The binder covered a helical surface of the lactose/cellobiose-specific IIA subunit of a Lactobacillaceae phosphotransferase (PTS) system, where glutamates lay among hydrophobic side chains and small glycines. All structures and binding effects described here were model predictions, and experiments might show otherwise.

Target sequence: MEGLEEICFEIISHSGQSKGLLMEAVTDSRAEHPDYSAIETMLKDARDELKVAQKAHLKVLSDFAQSGQGDAVNPLYIHAEDQMMSAEIFLDLLSELITTNKELQEIKQQL

Starting minibinder, 92 residues: SRESYQRLLDVIENAVANYEKKPDPKFDGDLKVVHEFLDKARKGELTREEMLAYTEYFSEAKASIKLNSAAAIGFANVLDLALAFLSVLLNQ

Predicted complex (target, then binder):
């Protein structure tokens, strides 16, 4: 598959950007006065970055199915898939953490 | 191809630029090594021995990163892309 290396780099890059936005949202949710509107924008942007990686990943899977090379070991592709999966886990877990931080802020304001 | 490699380097440099918007000083030394590596890679001046040395260096640096801040994640992503590029070069 031509362009596989470039697609894998895009998967790795967008996955990393998604995780970075998610961790920034977590950090901002711990601020003394969190800006939840800005946090929601970061979450949307993180989801959008992950969708770009996922679309690129789907293209690789489609090309492997067409070429019959889906059985071949490719360390670069394996790494790209690992980074995309880690971003998927980050999205789910860190979204829950942000919700917990919001509830903690509400409790702290009652003290 | 050479044009293909330049486009891969563009992806890495974009990740560096994103990291540099909010860097963490604890990675300043490793970031200097990344910039030296990228300069040599752009010029086509990496020897095989240098590729192996950078691979070992970036592998160890990445392994030491705790992914508990946006800066740490961003820098780990830079190192991931650098390691991926080195694997492409060493596979030639």
């Amino acid at each position: 598959m031509e362009g596989l290396e470039e697609i894998c780099f895009e998967i790795i890059s967008h996955s990393g950007q998604s995780k970075g936005l998610l961790m920034e949202a977590v950090t901002d949710s711990r601020a003394e006065h969190p800006d939840y509107s800005a946090i929601e924008t970061m979450l949307k942007d993180a989801r959008d970055e992950l969708k770009v990686a996922q679309k690129a990943h789907l293209k690789v899977l489609s090309d492997f199915a067409q070429s019959g090379q889906g059985d071949a070991v490719n360390p670069l592709y394996i790494h790209a898939e690992d980074q995309m999966m880690s971003a998927e886990i980050f999205l789910d877990l860190l979204s829950e953490l942000i919700t917990t931080n919001k509830e903690l802020q509400e409790i702290k304001q009652q003290l | 191809s050479r044009e293909s490699y330049q486009r891969l380097l563009d992806v890495i440099e974009n990740a560096v630029a994103n990291y540099e918007k909010k860097p963490d000083p604890k990675f300043d030394g490793d970031l200097k090594v990344v910039h030296e590596f990228l300069d040599k890679a752009r010029k086509g001046e990496l020897t095989r021995e240098e590729m192996l040395a950078y691979t070992e260096y970036f592998s160890e640096a990445k392994a030491s990163i705790k992914l508990n801040s946006a800066a740490a994640i961003g820098f780990a992503n830079v190192l991931d892309l650098a390691l991926a590029f080195l694997s492409v070069l060493l596979n030639q």

The binder's fourth helix ran along the target from Glu5 and Phe9 to Gly20 and Glu24, while its first helix met target Glu5, Glu6 and Phe9. Every mutation was made in the binder, on the best design so far.

The first step put leucine in place of Asn14, leucine in place of Ile73 and asparagine in place of Asp80, and predicted affinity fell sharply. Ile73 had rested against target Lys19, Gly20, Met23 and Phe90, Asp80 had hydrogen-bonded to target His79, and Asn14 had grazed target Gln17. The variant could not be placed reliably, leaving the cause open.

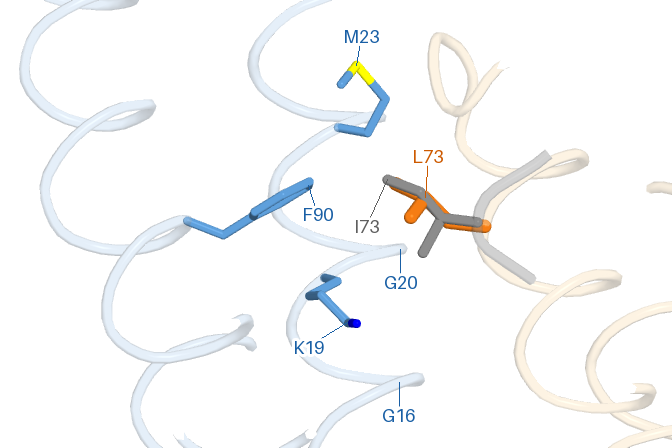
Leucine in place of Ile73 near target Lys19, Gly20, Met23 and Phe90, with the old side chain gray, the new one orange and target residues blue. In every panel, a dashed line is a polar contact in that particular model; the description keeps to bonds found in a majority of the models.

Given lysine in place of Leu8 and phenylalanine in place of Gly74, the model expected much improved binding. Lys8 stayed against target Phe9 and formed a salt bridge with target Glu5. Phe74 covered target Gln17, Gly20 and Leu21, where glycine had made no lasting contact. Charge pairing and a ring filling the space over a target glycine could both have helped, and both mutations were carried forward.

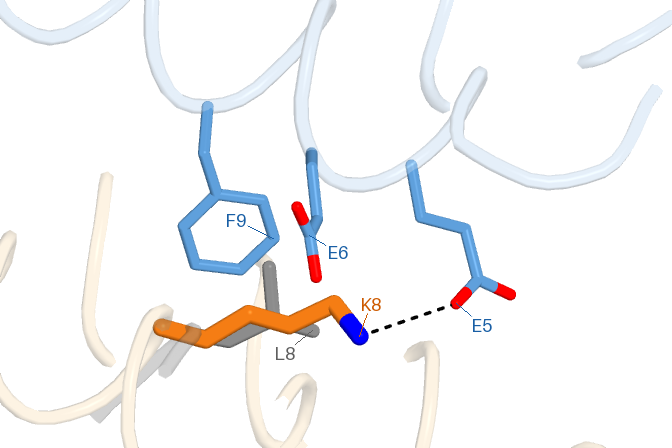
Lysine in place of Leu8, with target Glu5, Glu6 and Phe9.

According to the model, tryptophan in place of Phe74 with methionine in place of Val88 greatly weakened the interface. Trp74 kept the earlier contacts and hydrogen-bonded to target Glu24, while Met88 reached beyond target Glu5 to Phe9 and Leu76. The added contacts did not explain the loss, although either larger side chain may have fitted poorly.

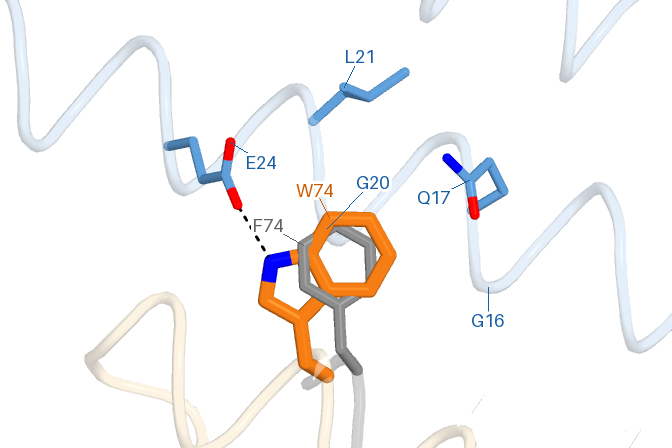
Tryptophan in place of Phe74, with target Gln17, Gly20, Leu21 and Glu24.

The variant with asparagine in place of Ser4 and leucine in place of Lys62 was predicted to keep about the same affinity. Asn4 touched target Glu6 without serine's hydrogen bond, and the salt bridge to that glutamate passed from binder Arg7 to Lys8. Leu62 lost a marginal contact with target His79. These peripheral contacts seemed adaptable, and neither mutation was retained.

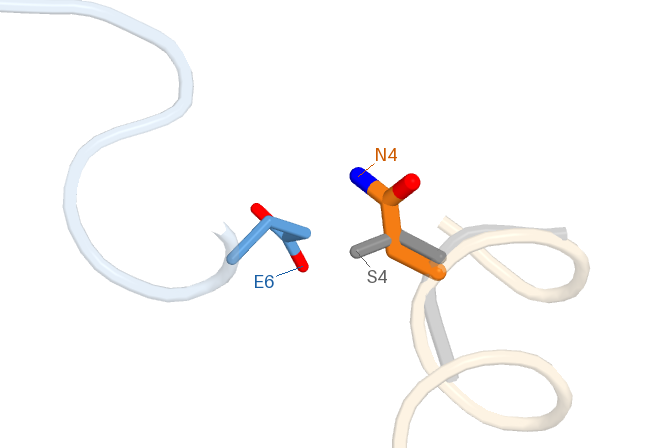
Asparagine in place of Ser4, with target Glu6.

Carrying glutamine in place of Ala70 and threonine in place of Leu81, the binder was severely impaired in predicted binding and had no dependable placement. Ala70 had sat against target Met23 and Glu24, and Leu81 against target Phe9, Ile12 and Ser13. Glutamine may have crowded the first site, or threonine underfilled the second.

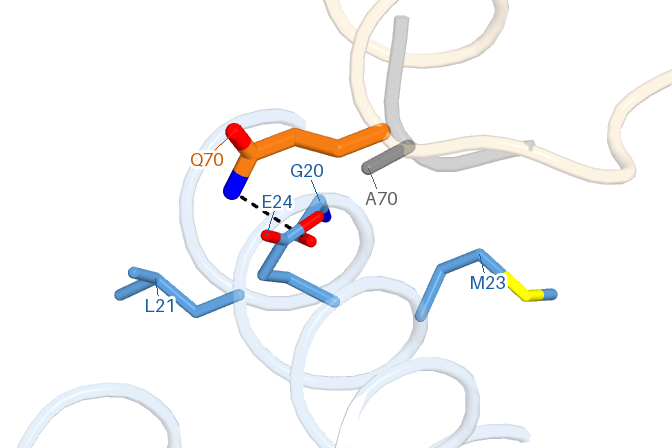
Glutamine in place of Ala70, with target Met23 and Glu24.

With tyrosine in place of Asn77 and methionine in place of Val88, computed affinity dropped steeply. Asn77 had lain against target Gly16, possibly too closely to admit a ring, and Val88 against target Glu5. No convincing complex emerged to test this reading.

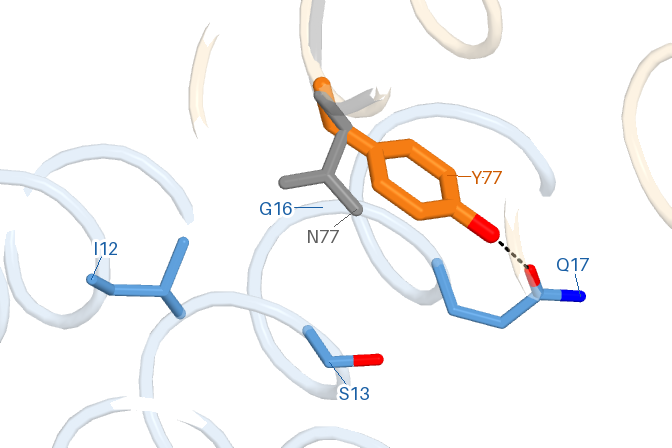
Tyrosine in place of Asn77, with target Ile12, Ser13 and Gly16.

Given aspartate in place of Asn77 and glycine in place of Ala84, the expected binding was greatly diminished. Asp77 still met target Gly16, but brought a charge to a probably sheltered site. Gly84 only brushed target Phe9 and Leu76, whereas alanine had rested against Phe9, and glycine also tends to destabilize helices.

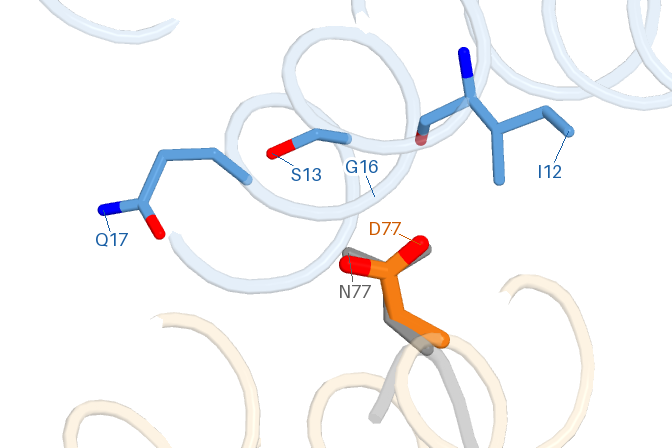
Aspartate in place of Asn77, with target Ile12, Ser13 and Gly16.

The model indicated that tryptophan in place of Lys8, glutamine in place of Val11 and tyrosine in place of Val88 markedly weakened the interface. Its geometry was uncertain, but the mutations removed the charge paired with target Glu5, made a neighbor of target Phe9 polar, and added two bulky rings.

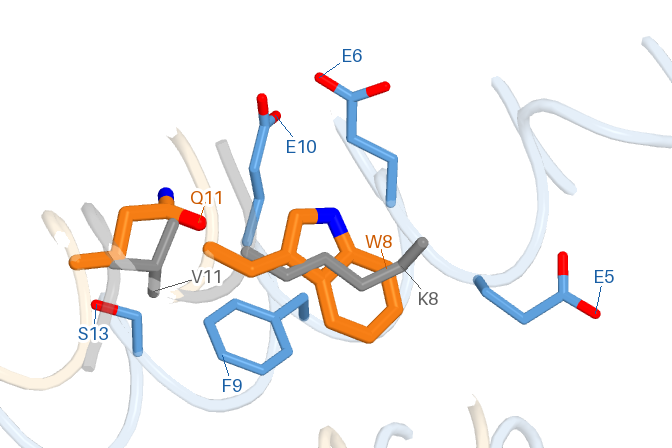
Tryptophan in place of Lys8 and glutamine in place of Val11, with target Glu5, Glu6 and Phe9.

A variant with asparagine in place of Ser4, leucine in place of Ile73 and arginine in place of Phe74 was predicted to lose much affinity. Arg74 formed a salt bridge with target Glu24 but left target Gln17 and Leu21, and Leu73 lost target Gly20. Asn4, which again lacked the hydrogen bond to target Glu6, had been tolerated earlier, so poorer packing at 73 and 74 was the likelier cause.

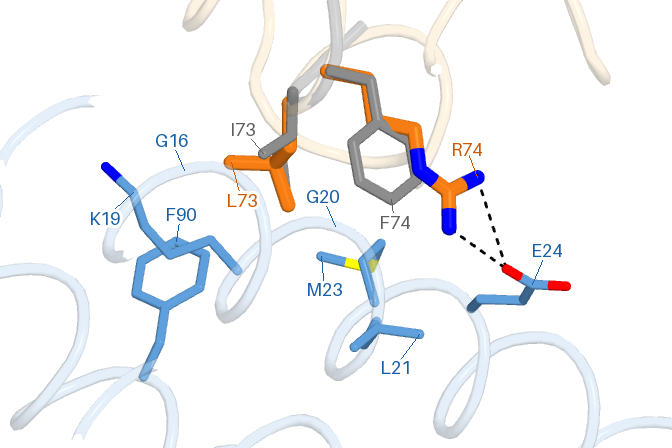
Leucine in place of Ile73 and arginine in place of Phe74, with target Gly20, Leu21, Met23 and Glu24.

Carrying leucine in place of Val11, tyrosine in place of Asn68 and isoleucine in place of Ala70, the binder was far poorer in modelled binding. Val11 had met target Phe9, Ala70 target Met23 and Glu24, and Asn68 the edge of that methionine. All three grew, so crowding was plausible, but no trustworthy arrangement was found.

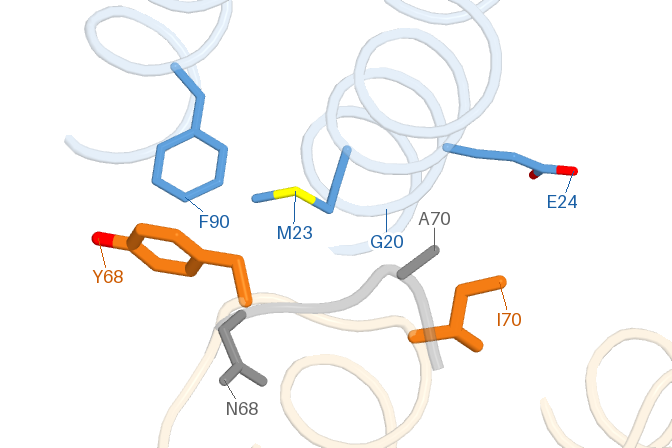
Isoleucine in place of Ala70 and tyrosine in place of Asn68, overlaid on the earlier design's pose, with target Met23 and Glu24.

For tyrosine in place of Lys8 and leucine in place of Asp80, predicted affinity was far lower. Tyr8 exchanged the salt bridge with target Glu5 for a hydrogen bond. Leu80 touched target His79 and Gln83 but could not hydrogen-bond to the histidine, and binder Leu81 lost target Phe9. Hydrophobic contact apparently did not make up for the charged partners.

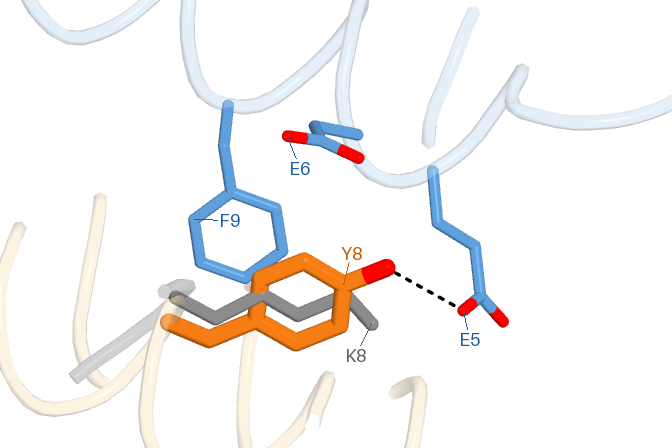
Tyrosine in place of Lys8, with target Glu5, Glu6 and Phe9.

Given tyrosine in place of Phe74 and isoleucine in place of Phe85, the model expected essentially unaltered binding. Tyr74 stayed over target Gln17 and Gly20 and hydrogen-bonded to target Glu24 and the backbone of target Leu21, while Ile85 kept contact with target Phe9. Both sites seemed to tolerate similar side chains, but neither mutation was kept.

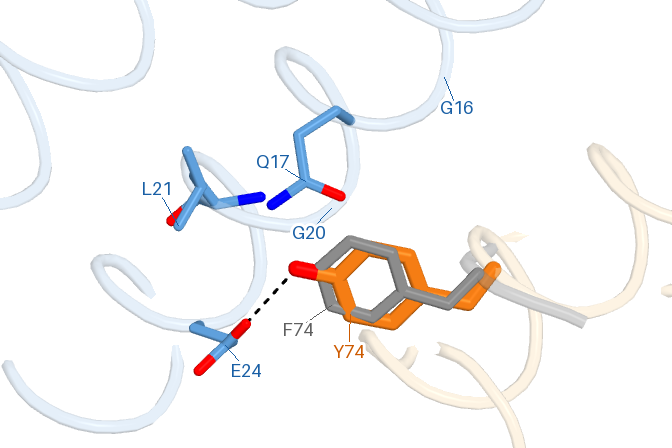
Tyrosine in place of Phe74, with target Gln17, Gly20, Leu21 and Glu24.

In the model, tryptophan in place of Ile73, leucine in place of Phe74 and tryptophan in place of Leu81 badly weakened the interface, and no binding mode was credible. The ring over target Gly20 was gone, and the tryptophans may have overfilled the sites beside target Met23 and Ile12.

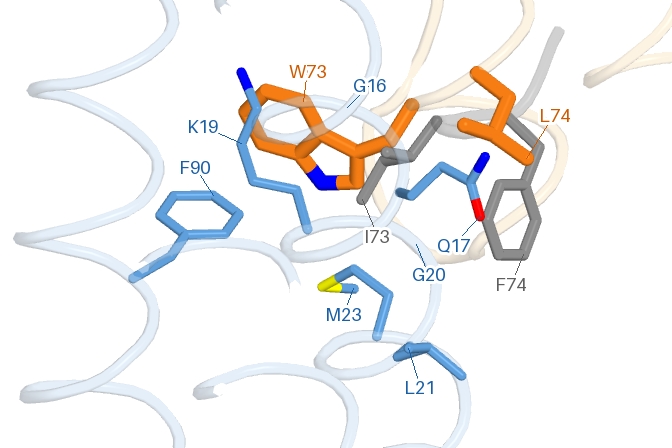
Tryptophan in place of Ile73 and leucine in place of Phe74, with target Gly20, Met23 and Phe90.

The variant with glutamate in place of Leu52 and isoleucine in place of Ala82 was predicted to gain affinity. Neither position had a persistent target contact before or after, so any benefit was presumably indirect, perhaps through the binder's own fold. This became the best design so far.

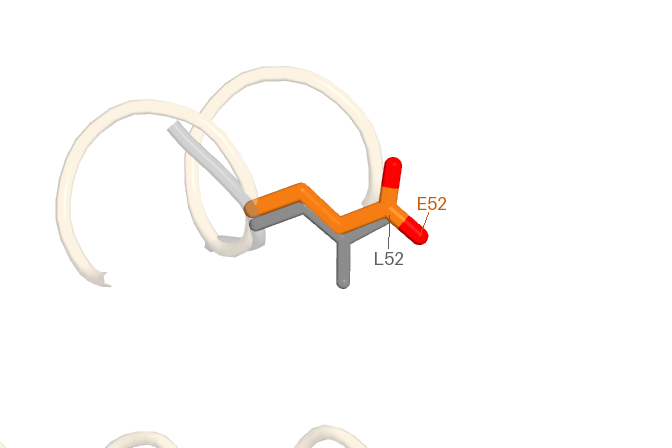
Glutamate in place of Leu52, with no target residue close enough to be drawn.

Carrying arginine in place of Lys8 and phenylalanine in place of Ile12, the binder was strongly impaired in predicted binding. Arg8 preserved the salt bridge with target Glu5 and contact with target Phe9, but lost target Glu6. Phe12 pressed against target Phe9, which isoleucine had only skimmed. These modest differences did not account for so large a loss.

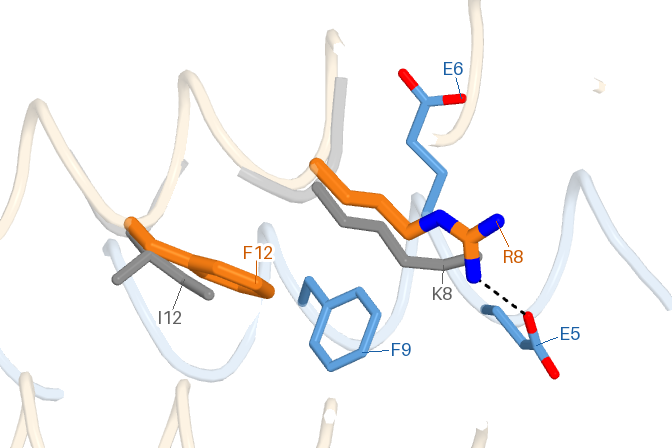
Arginine in place of Lys8 and phenylalanine in place of Ile12, with target Glu5, Glu6 and Phe9.

With arginine in place of Gln6, alanine in place of Glu49 and tyrosine in place of Ser87, computed affinity stayed about level. Only Tyr87 reached the target, settling against its Pro75 and Leu76. The new hydrophobic contact brought no evident net benefit, and the mutations were set aside.

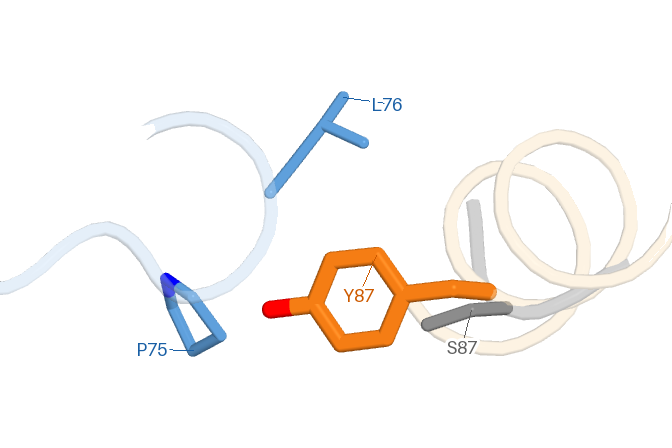
Tyrosine in place of Ser87, with target Pro75 and Leu76.

Given proline in place of Ile12, lysine in place of Glu60 and tyrosine in place of Ser87, the model expected improved binding. Tyr87 again met target Pro75 and Leu76, while Pro12 and Lys60 made no stable target contact. Binder Asn77 gained a hydrogen bond to the backbone of target Ile12 and binder Val88 reached target Phe9, although binder Ser4 and Ala70 each lost a contact. Proline usually strains a helix and may here have shifted the fit, but no single mutation could be credited. All three were carried forward.

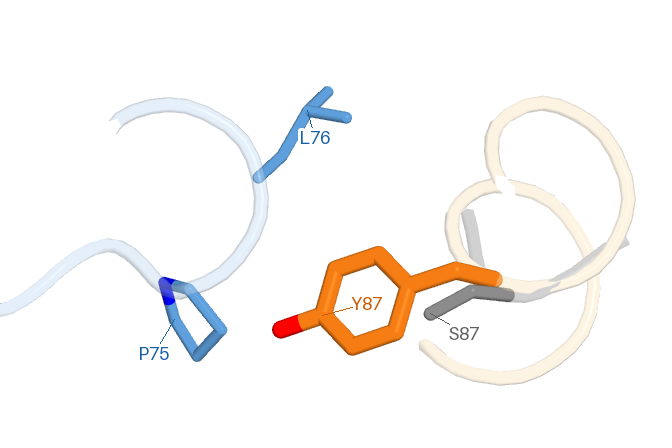
Tyrosine in place of Ser87, with target Pro75 and Leu76.

The model found that methionine in place of Phe85 with asparagine in place of Val88 greatly weakened the interface. Asn88 hydrogen-bonded to target Glu5 but left target Phe9, Met85 scarcely reached that ring, and binder Val11 lost it too. Uncovering Phe9 probably cost more than the hydrogen bond returned.

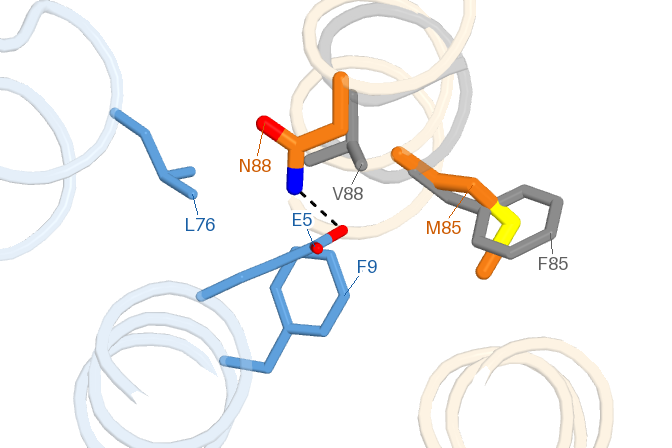
Asparagine in place of Val88 and methionine in place of Phe85, with target Glu5, Phe9 and Leu76.

The best design overall carried Lys8, Pro12, Glu52, Lys60, Phe74, Ile82 and Tyr87. Its interface was modelled with confidence, and its predicted binding far exceeded that of the start.

Final sequence: SRESYQRKLDVPENAVANYEKKPDPKFDGDLKVVHEFLDKARKGELTREEMEAYTEYFSKAKASIKLNSAAAIFFANVLDLILAFLYVLLNQ

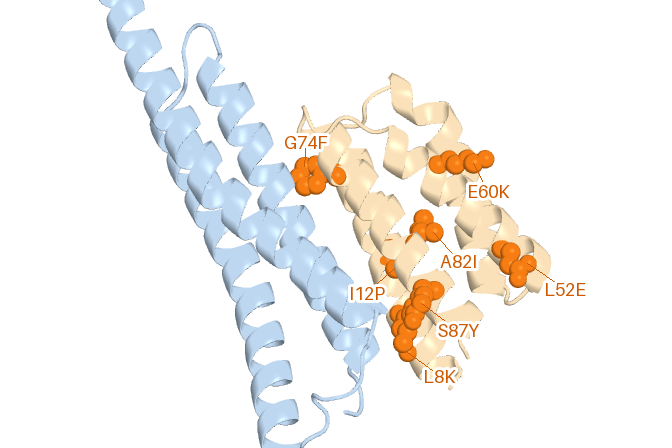
The final complex, with the target pale blue, the binder pale orange and side chains that differ from the start as orange spheres.

The predictions favored hydrophobic cover for target Phe9 from binder Val11, Ala84, Phe85 and Val88, with Leu81 against target Ile12 and Ser13. They favored phenylalanine or tyrosine at binder position 74 over target Gln17 and Gly20, beside Ile73 against target Met23 and Phe90. The preferred polar contacts joined binder Lys8 and Arg7 to target Glu5 and Glu6, binder Asn77 to the target backbone, and binder Asp80 to target His79. Because mutations always came in groups, the warnings were tentative: avoid enlarging Ala70, Asn77 or Val88, placing rings at position 8, removing the charge at 80, or trading hydrophobic packing for an extra hydrogen bond or salt bridge.